Mutations in a minibinder against a bacterial polymerase beta nucleotidyltransferase domain-containing protein

Target sequence: MNTMNKREMLTKTEPSPDGFDYAAARRYLQKKQEASQARRLILWQQAQEDARKIIEMIIQRYAPQRIIQWGSVLAPAHFSEASDIDLAVAGVDALAFFRLFADAEEMTQFPLDLVRWEELHPAFQRILTMKGTVIYAAK

Starting binder sequence: MSEEERFSEAISELYRVLRRALRALKHGEGNLEELLDELRRLADELLQEFDTAGAEEVAEIASRRIDKIERKARERAQ

A model of the two together, with the target as the first chain:
């Protein structure tokens, strides 16, 4: 003689008060979280490669004294399409900097926060000195 | 201020406004049109003040950036 267990009888005989399928909602949310994480990693990898190419271009074409990187590319866990590539370039005059900015803008679809070190407010220079990474320095 | 120093400062001002415009585009800020109008004004002023190949190059770069920003802004609105 087959007998139903209590769990099967309870789920069979009474609908939930609001009809909401909590197990399906949980599976849906978990699936969305996993997809979001995978997307962020892909975006971060693309931005990291773009930044690398931009840095190499600047070094080769413009011979800067220093390049400093900071910001979202250093922190992949929260990276998104709205995240910047953040670079500061020292040792390039204003006209050359305007050229390299235009060149760099063509090399990425990510927002580019590329700044000339010599034009930064001293307080921001201090922040970048403490929290940024010098990724290139000429001898 | 020397002509070279004035030219360098004009480029720097144009760059600073362009940077703000790109940030406004990124963040969907409502002041983008004001910033693009200022970019056009600064580029025109640079060409009026400086009769050099460098000034023409800066103005051409600025014009191409303005056009690209406007196109991106229309794409985001769709």
């Amino acid at each position: 003689m087959n007998t139903m267990n209590k769990r099967e009888m309870l789920t069979k005989t009474e609908p939930s008060p609001d009809g909401f399928d909590y197990a399906a909602a949980r599976r849906y949310l978990q699936k969305k979280q996993e997809a979001s994480q995978a997307r962020r990693l892909i975006l971060w990898q693309q931005a990291q490669e773009d930044a690398r190419k931009i840095i190499e271009m600047i070094i080769q074409r413009y011979a800067p004294q220093r390049i400093i990187q900071w910001g979202s590319v250093l922190a992949p866990a929260h990276f998104s399409e709205a995240s910047d590539i953040d670079l500061a370039v020292a040792g390039v005059d204003a006209l050359a900097f305007f050229r390299l900015f235009a060149d760099a803008e063509e090399m990425t679809q990510f927002p580019l926060d590329l700044v000339r070190w010599e034009e930064l407010h001293p307080a921001f220079q201090r922040i970048l000195t403490m929290k940024g990474t010098v990724i290139y320095a000429a001898k | 201020m020397s002509e070279e120093e004035r030219f360098s400062e004009a480029i720097s001002e144009l760059y600073r406004v362009l940077r703000r415009a790109l940030r406004a585009l990124k963040h969907g800020e409502g002041n983008l049109e004001e910033l693009l109008d200022e970019l056009r004004r600064l580029a025109d002023e640079l060409l009026q003040e400086f009769d050099t190949a460098g000034a023409e190059e800066v103005a051409e770069i600025a014009s191409r950036r303005i056009d690209k920003i406007e196109r991106k802004a229309r794409e985001r609105a769709q």

All structures and changes in binding described here came from computation, and none was checked by experiment.

The first design carried V58E, in binder helix 3, and was a far poorer predicted binder than the starting sequence, which remained the baseline. V58 had rested against target F98, whereas the mutant could not be placed on the target with confidence. A charged carboxylate was probably poorly tolerated beside this aromatic ring.

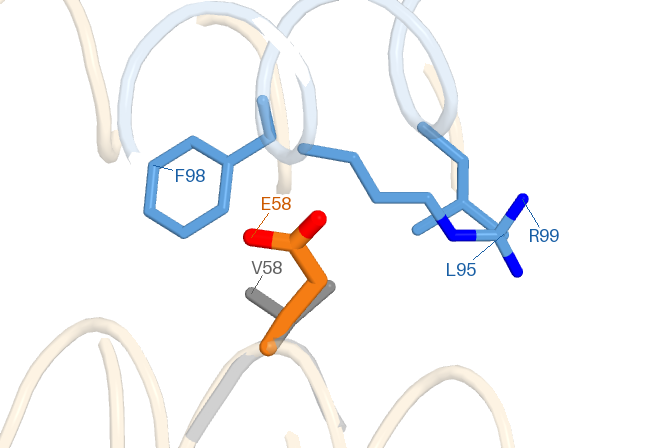
V58E near target L95, F98 and R99, with the variant laid onto the earlier pose (old side chain gray, new orange, target residues blue). Each close-up shows one of several predicted models, with close polar atoms joined by dashes; the text goes by what most predictions agree on, which may be fewer bonds.

With I11L in helix 1 and E57D in helix 3, computed binding went down. Binder I11 had touched target A94, L95 and F98, but leucine missed F98. D57 kept the salt bridge to target R99 without the packing that glutamate had provided, and binder R16 lost its salt bridge to target E119. Looser packing at either mutated site could have contributed.

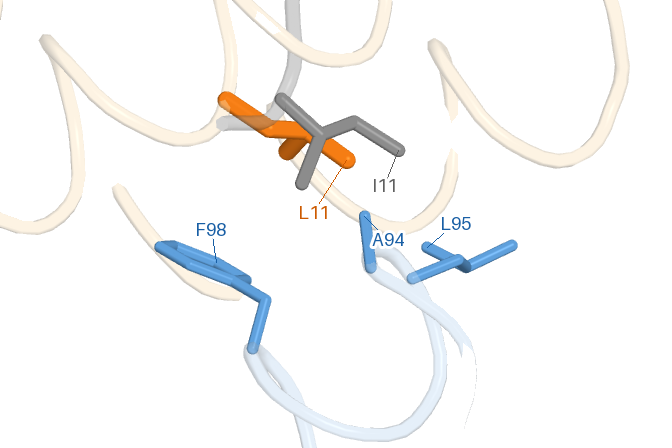
I11L beside target A94, L95 and F98.

Combining V58I and K68H left the prediction about level. Isoleucine preserved the contact with target F98 and also reached L95, while histidine gave up the salt bridge from binder K68 to target E106. The two changes may have offset each other, or both may have mattered little. Neither was retained.

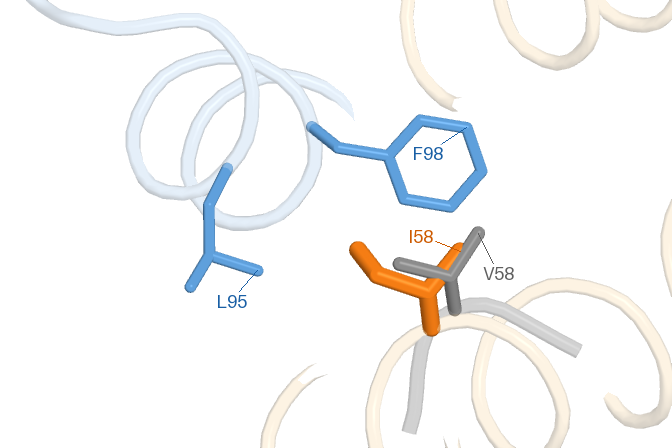
V58I next to target L95 and F98.

The modelled interaction got weaker with L14W and Y15F, both in helix 1. W14 still met target F98, and F15 still lay against F97, F98 and F101, but removing the tyrosine hydroxyl eliminated the hydrogen bond to the backbone of target L114. Binder L18 and L22 lost contact with F98 and F101, respectively, and the R16 salt bridge disappeared, although binder F7 and R65 gained contacts. The missing hydrogen bond and the bulk of tryptophan were both plausible causes.

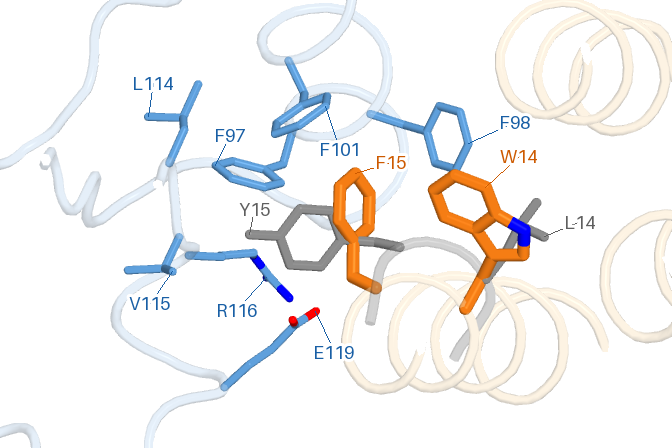
Y15F and L14W with target F97, F98, F101, L114, V115, R116 and E119.

R23P made no appreciable difference to computed binding and was not kept. Binder R23 had only grazed target D84 and D113, and proline made no lasting contact. Although proline tends to disrupt helices, the prediction showed no clear penalty. The salt bridge from binder R16 to target E119 was again absent, suggesting that it was dispensable.

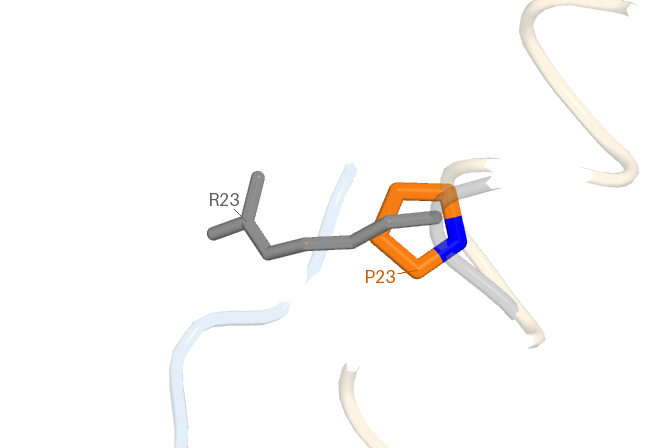
R23P, with the old binder laid onto the new pose and no target residue close enough to be drawn.

The I11Y design came out far behind in the prediction. Tyrosine touched target A94 and F98 and formed a hydrogen bond to the A94 backbone, but the contact with L95 was lost. Binder S12 and R16 both let go of target E119. The large ring probably fitted this site poorly and disturbed the adjoining part of helix 1, at a cost the new hydrogen bond could not repay.

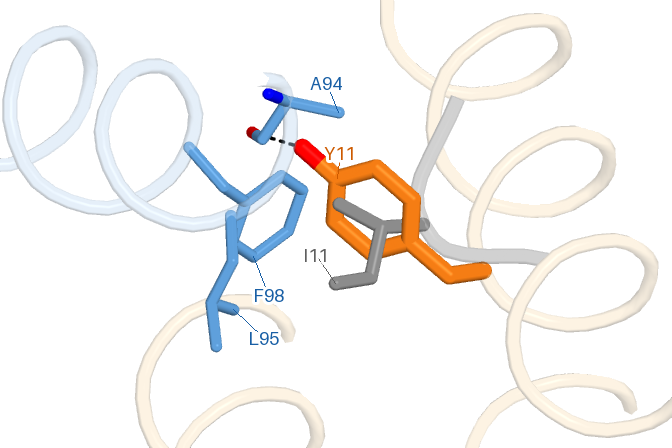
I11Y with target A94, L95 and F98.

V58A strengthened the modelled interaction and became the baseline. Alanine maintained the contact that valine had made with target F98, and binder F7 now reached target L95. A smaller nonpolar side chain may have let the binder settle more comfortably against the target helix. This reading was compatible with the heavy penalty for glutamate and the lack of gain in the design containing isoleucine.

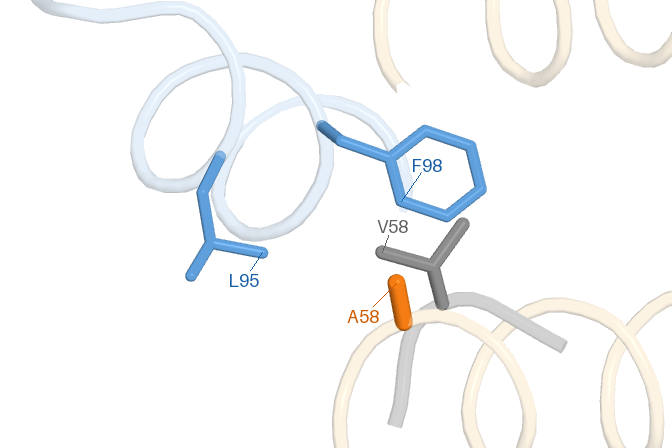
V58A beside target L95 and F98.

Computed binding was essentially unchanged by S8G, which was not carried forward. Serine and glycine at this helix 1 position each made only marginal contact with target A94, so the hydroxyl appeared to contribute little.

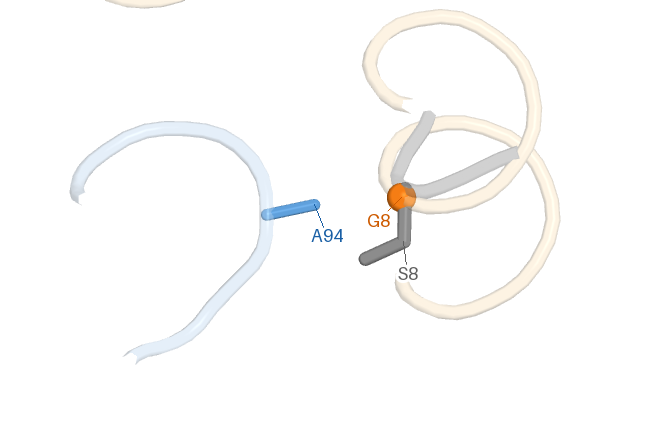
S8G near target A94.

The design with K26I and I61T also finished about even with the baseline in the prediction. Binder K26 had been touching target P111 and pairing with E105, and isoleucine kept only the P111 contact. In helix 3, threonine retained the contact of I61 with target F98 but not with R99. New contacts from binder A62 to F98 and from binder R65 to E105 may have compensated. Both mutations were dropped.

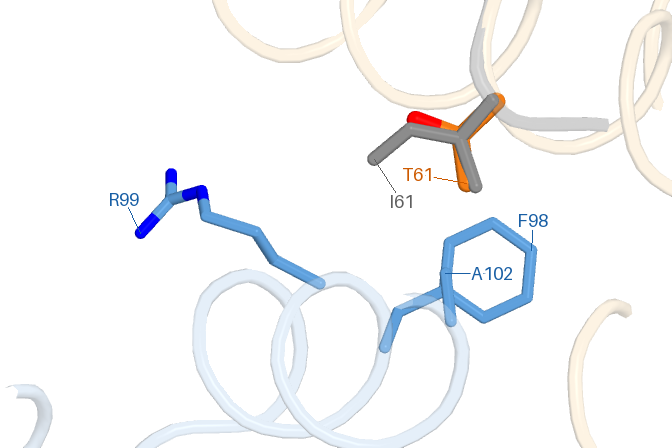
I61T with target F98, R99 and A102.

S12D together with G28R gave neither a better nor a poorer predicted binder, and the baseline stood. Binder S12 had formed a hydrogen bond to target E119, whereas aspartate lay against E119 and made a salt bridge with target R116. Binder I11 lost contact with target L95, and loop position 28 stayed clear of the target with either residue. The attraction to R116 may have been balanced by the nearby negative charge of E119.

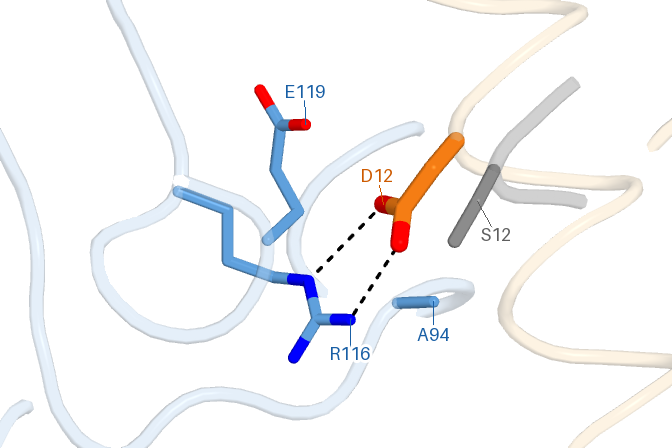
S12D among target A94, R116 and E119.

Introducing R23Y and G54M lowered computed binding. Tyrosine removed the salt bridge that binder R23 made with target D84 in this baseline, although binder K26 took up that partner. In helix 3, methionine pressed against target L95, which G54 had only brushed. Binder E57 and R65 also gained contacts, so the contacts alone did not explain the decline.

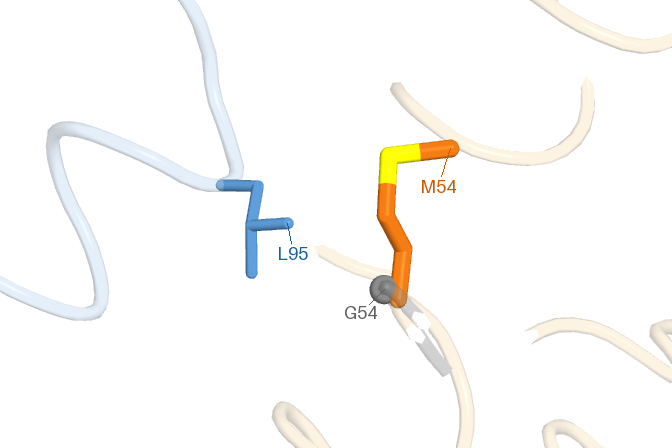
G54M next to target L95.

E57H came out behind in the prediction. The salt bridge between binder E57 and target R99 gave way to a hydrogen bond and packing against the same arginine. Histidine, largely uncharged and more rigid than glutamate, apparently suited this site less well, though the loss of charge and the change in shape could not be told apart from this design.

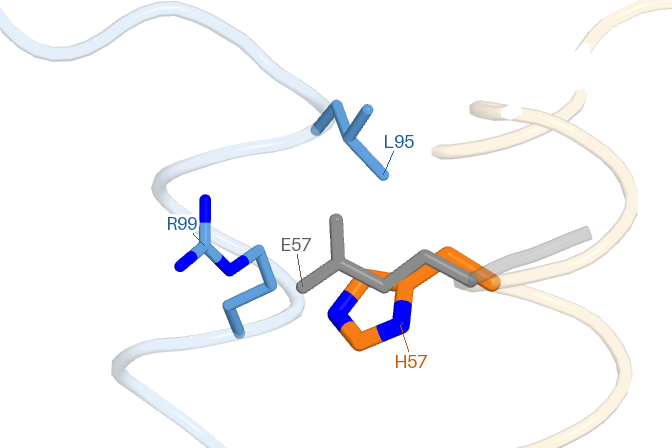
E57H with target L95 and R99.

The modelled interaction became much weaker with Y15M and G54W. Methionine still touched target F97, F98 and F101, but lacked both the aromatic ring and the hydrogen bond to the L114 backbone. W54 met target L95, and binder R19 gained a contact with target V115. Each mutation echoed an earlier unfavorable design, one by removing the Y15 hydroxyl and the other by enlarging position 54, so neither could be singled out.

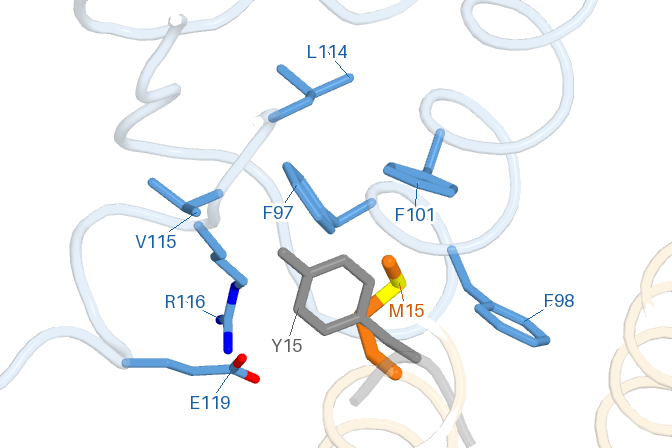
Y15M with target F97, F98, F101, L114, V115, R116 and E119.

With E57Q, computed binding held roughly steady, and the mutation was not adopted. Glutamine lay against target R99 without forming a salt bridge. The negative charge at binder position 57 therefore seemed unnecessary, and the penalty for histidine more likely reflected the shape of its ring.

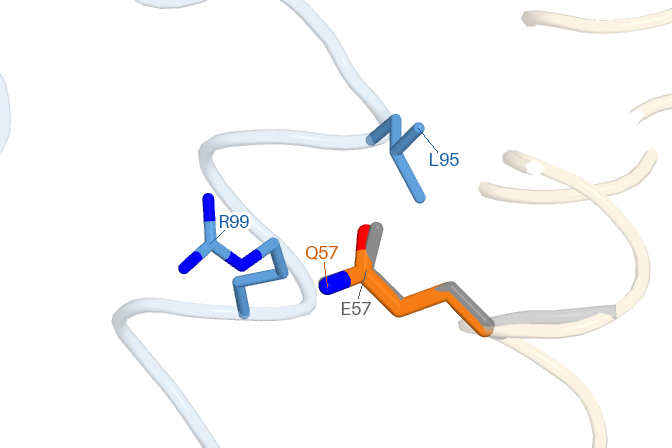
E57Q near target L95 and R99.

R23Y on its own was about as good a predicted binder as the baseline, which stayed in place. The salt bridge to target D84 was lost, tyrosine found no stable partner, and binder F7 moved off target L95. Since these losses were tolerated, the earlier decline with R23Y and G54M pointed to the methionine, alone or in combination, perhaps through crowding near L95.

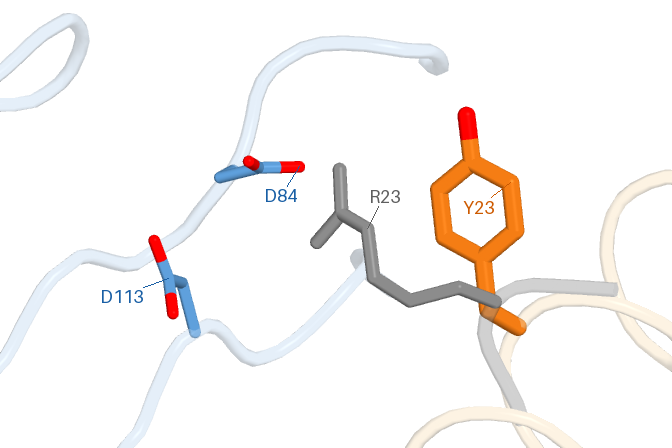
R23Y with target D84 and D113.

The pair I11V and K26R came out ahead in the prediction and joined V58A in the baseline. Valine kept the contacts with target A94 and F98 but no longer reached L95. Arginine stayed against target P111 without the salt bridge that lysine had made to E105. Binder K68 gained packing against target E106, while A58 lost contact with F98. These contacts offered no clear explanation for the gain. A compact residue at position 11 may have fitted better, consistent with the leucine and tyrosine designs, but neither mutation was tested alone.

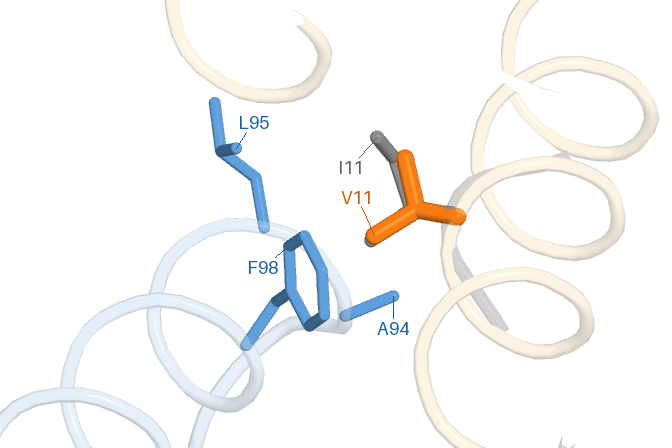
I11V beside target A94, L95 and F98.

E57D by itself left the modelled interaction about as strong as before and was not retained. The shorter acid preserved the salt bridge to target R99, while binder K68 lost its packing against target E106. This made I11L the likelier source of the decline in the second design, although the two baselines differed.

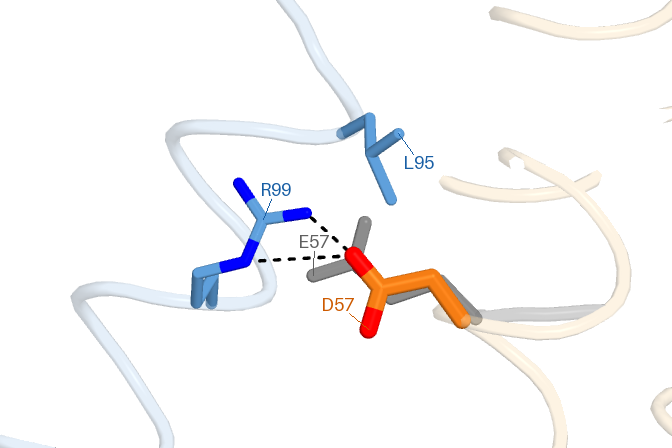
E57D with target L95 and R99.

Computed binding fell with R19D, in helix 1. Binder R19 had lain against target F101 and formed a salt bridge with D113, on a target strand, whereas aspartate only skimmed F101 and L112. Binder R23 picked up a salt bridge to target D84, and K68 lost packing against E106. The short, acidic side chain probably could not reach across F101 and may have been repelled by D113. The mutation was rejected.

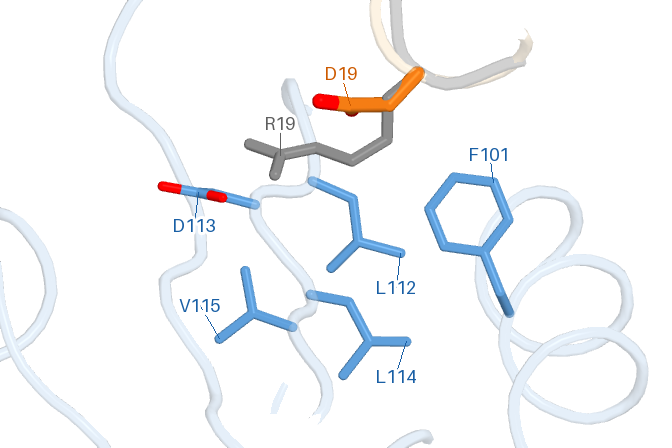
R19D with target F101, L112, D113, L114 and V115.

The best design overall carried I11V, K26R and V58A. It was a better predicted binder than the starting sequence, and its interface was modelled with confidence.

Final binder sequence: MSEEERFSEAVSELYRVLRRALRALRHGEGNLEELLDELRRLADELLQEFDTAGAEEAAEIASRRIDKIERKARERAQ

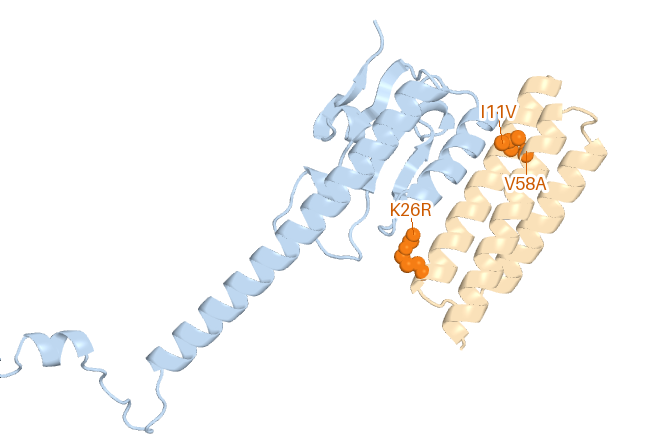
The whole final complex, with the target in pale blue, the binder in pale orange and the side chains that differ from the start as orange spheres.

Taken together, the predictions favored a binder that covered the nonpolar face of the target helix, centered on F98 and F101, without crowding it. Binder V11, L14, Y15, L18, L22 and I61 supplied this cover, with F7 at target L95. Tyrosine was favored at position 15, where it combined aromatic packing with a hydrogen bond to the target L114 backbone, although it was only replaced alongside other mutations. Small side chains were preferred near target A94, L95 and F98: alanine at binder position 58, probably valine at 11, and glycine at 54.

Around this patch, the predictions favored a long, basic residue at binder position 19, facing target D113. Position 57 accepted glutamate, aspartate or glutamine opposite target R99. Binder R26 met target P111, and R65 and K68 paired with E106, though their individual contributions were not established, while positions 8, 12, 23 and 28 tolerated the substitutions tried. The changes the predictions argued against were an acid at 58 or 19, tyrosine at 11 and histidine at 57, and, less certainly, leucine at 11, bulky residues at 14 or 54, and loss of the Y15 hydroxyl.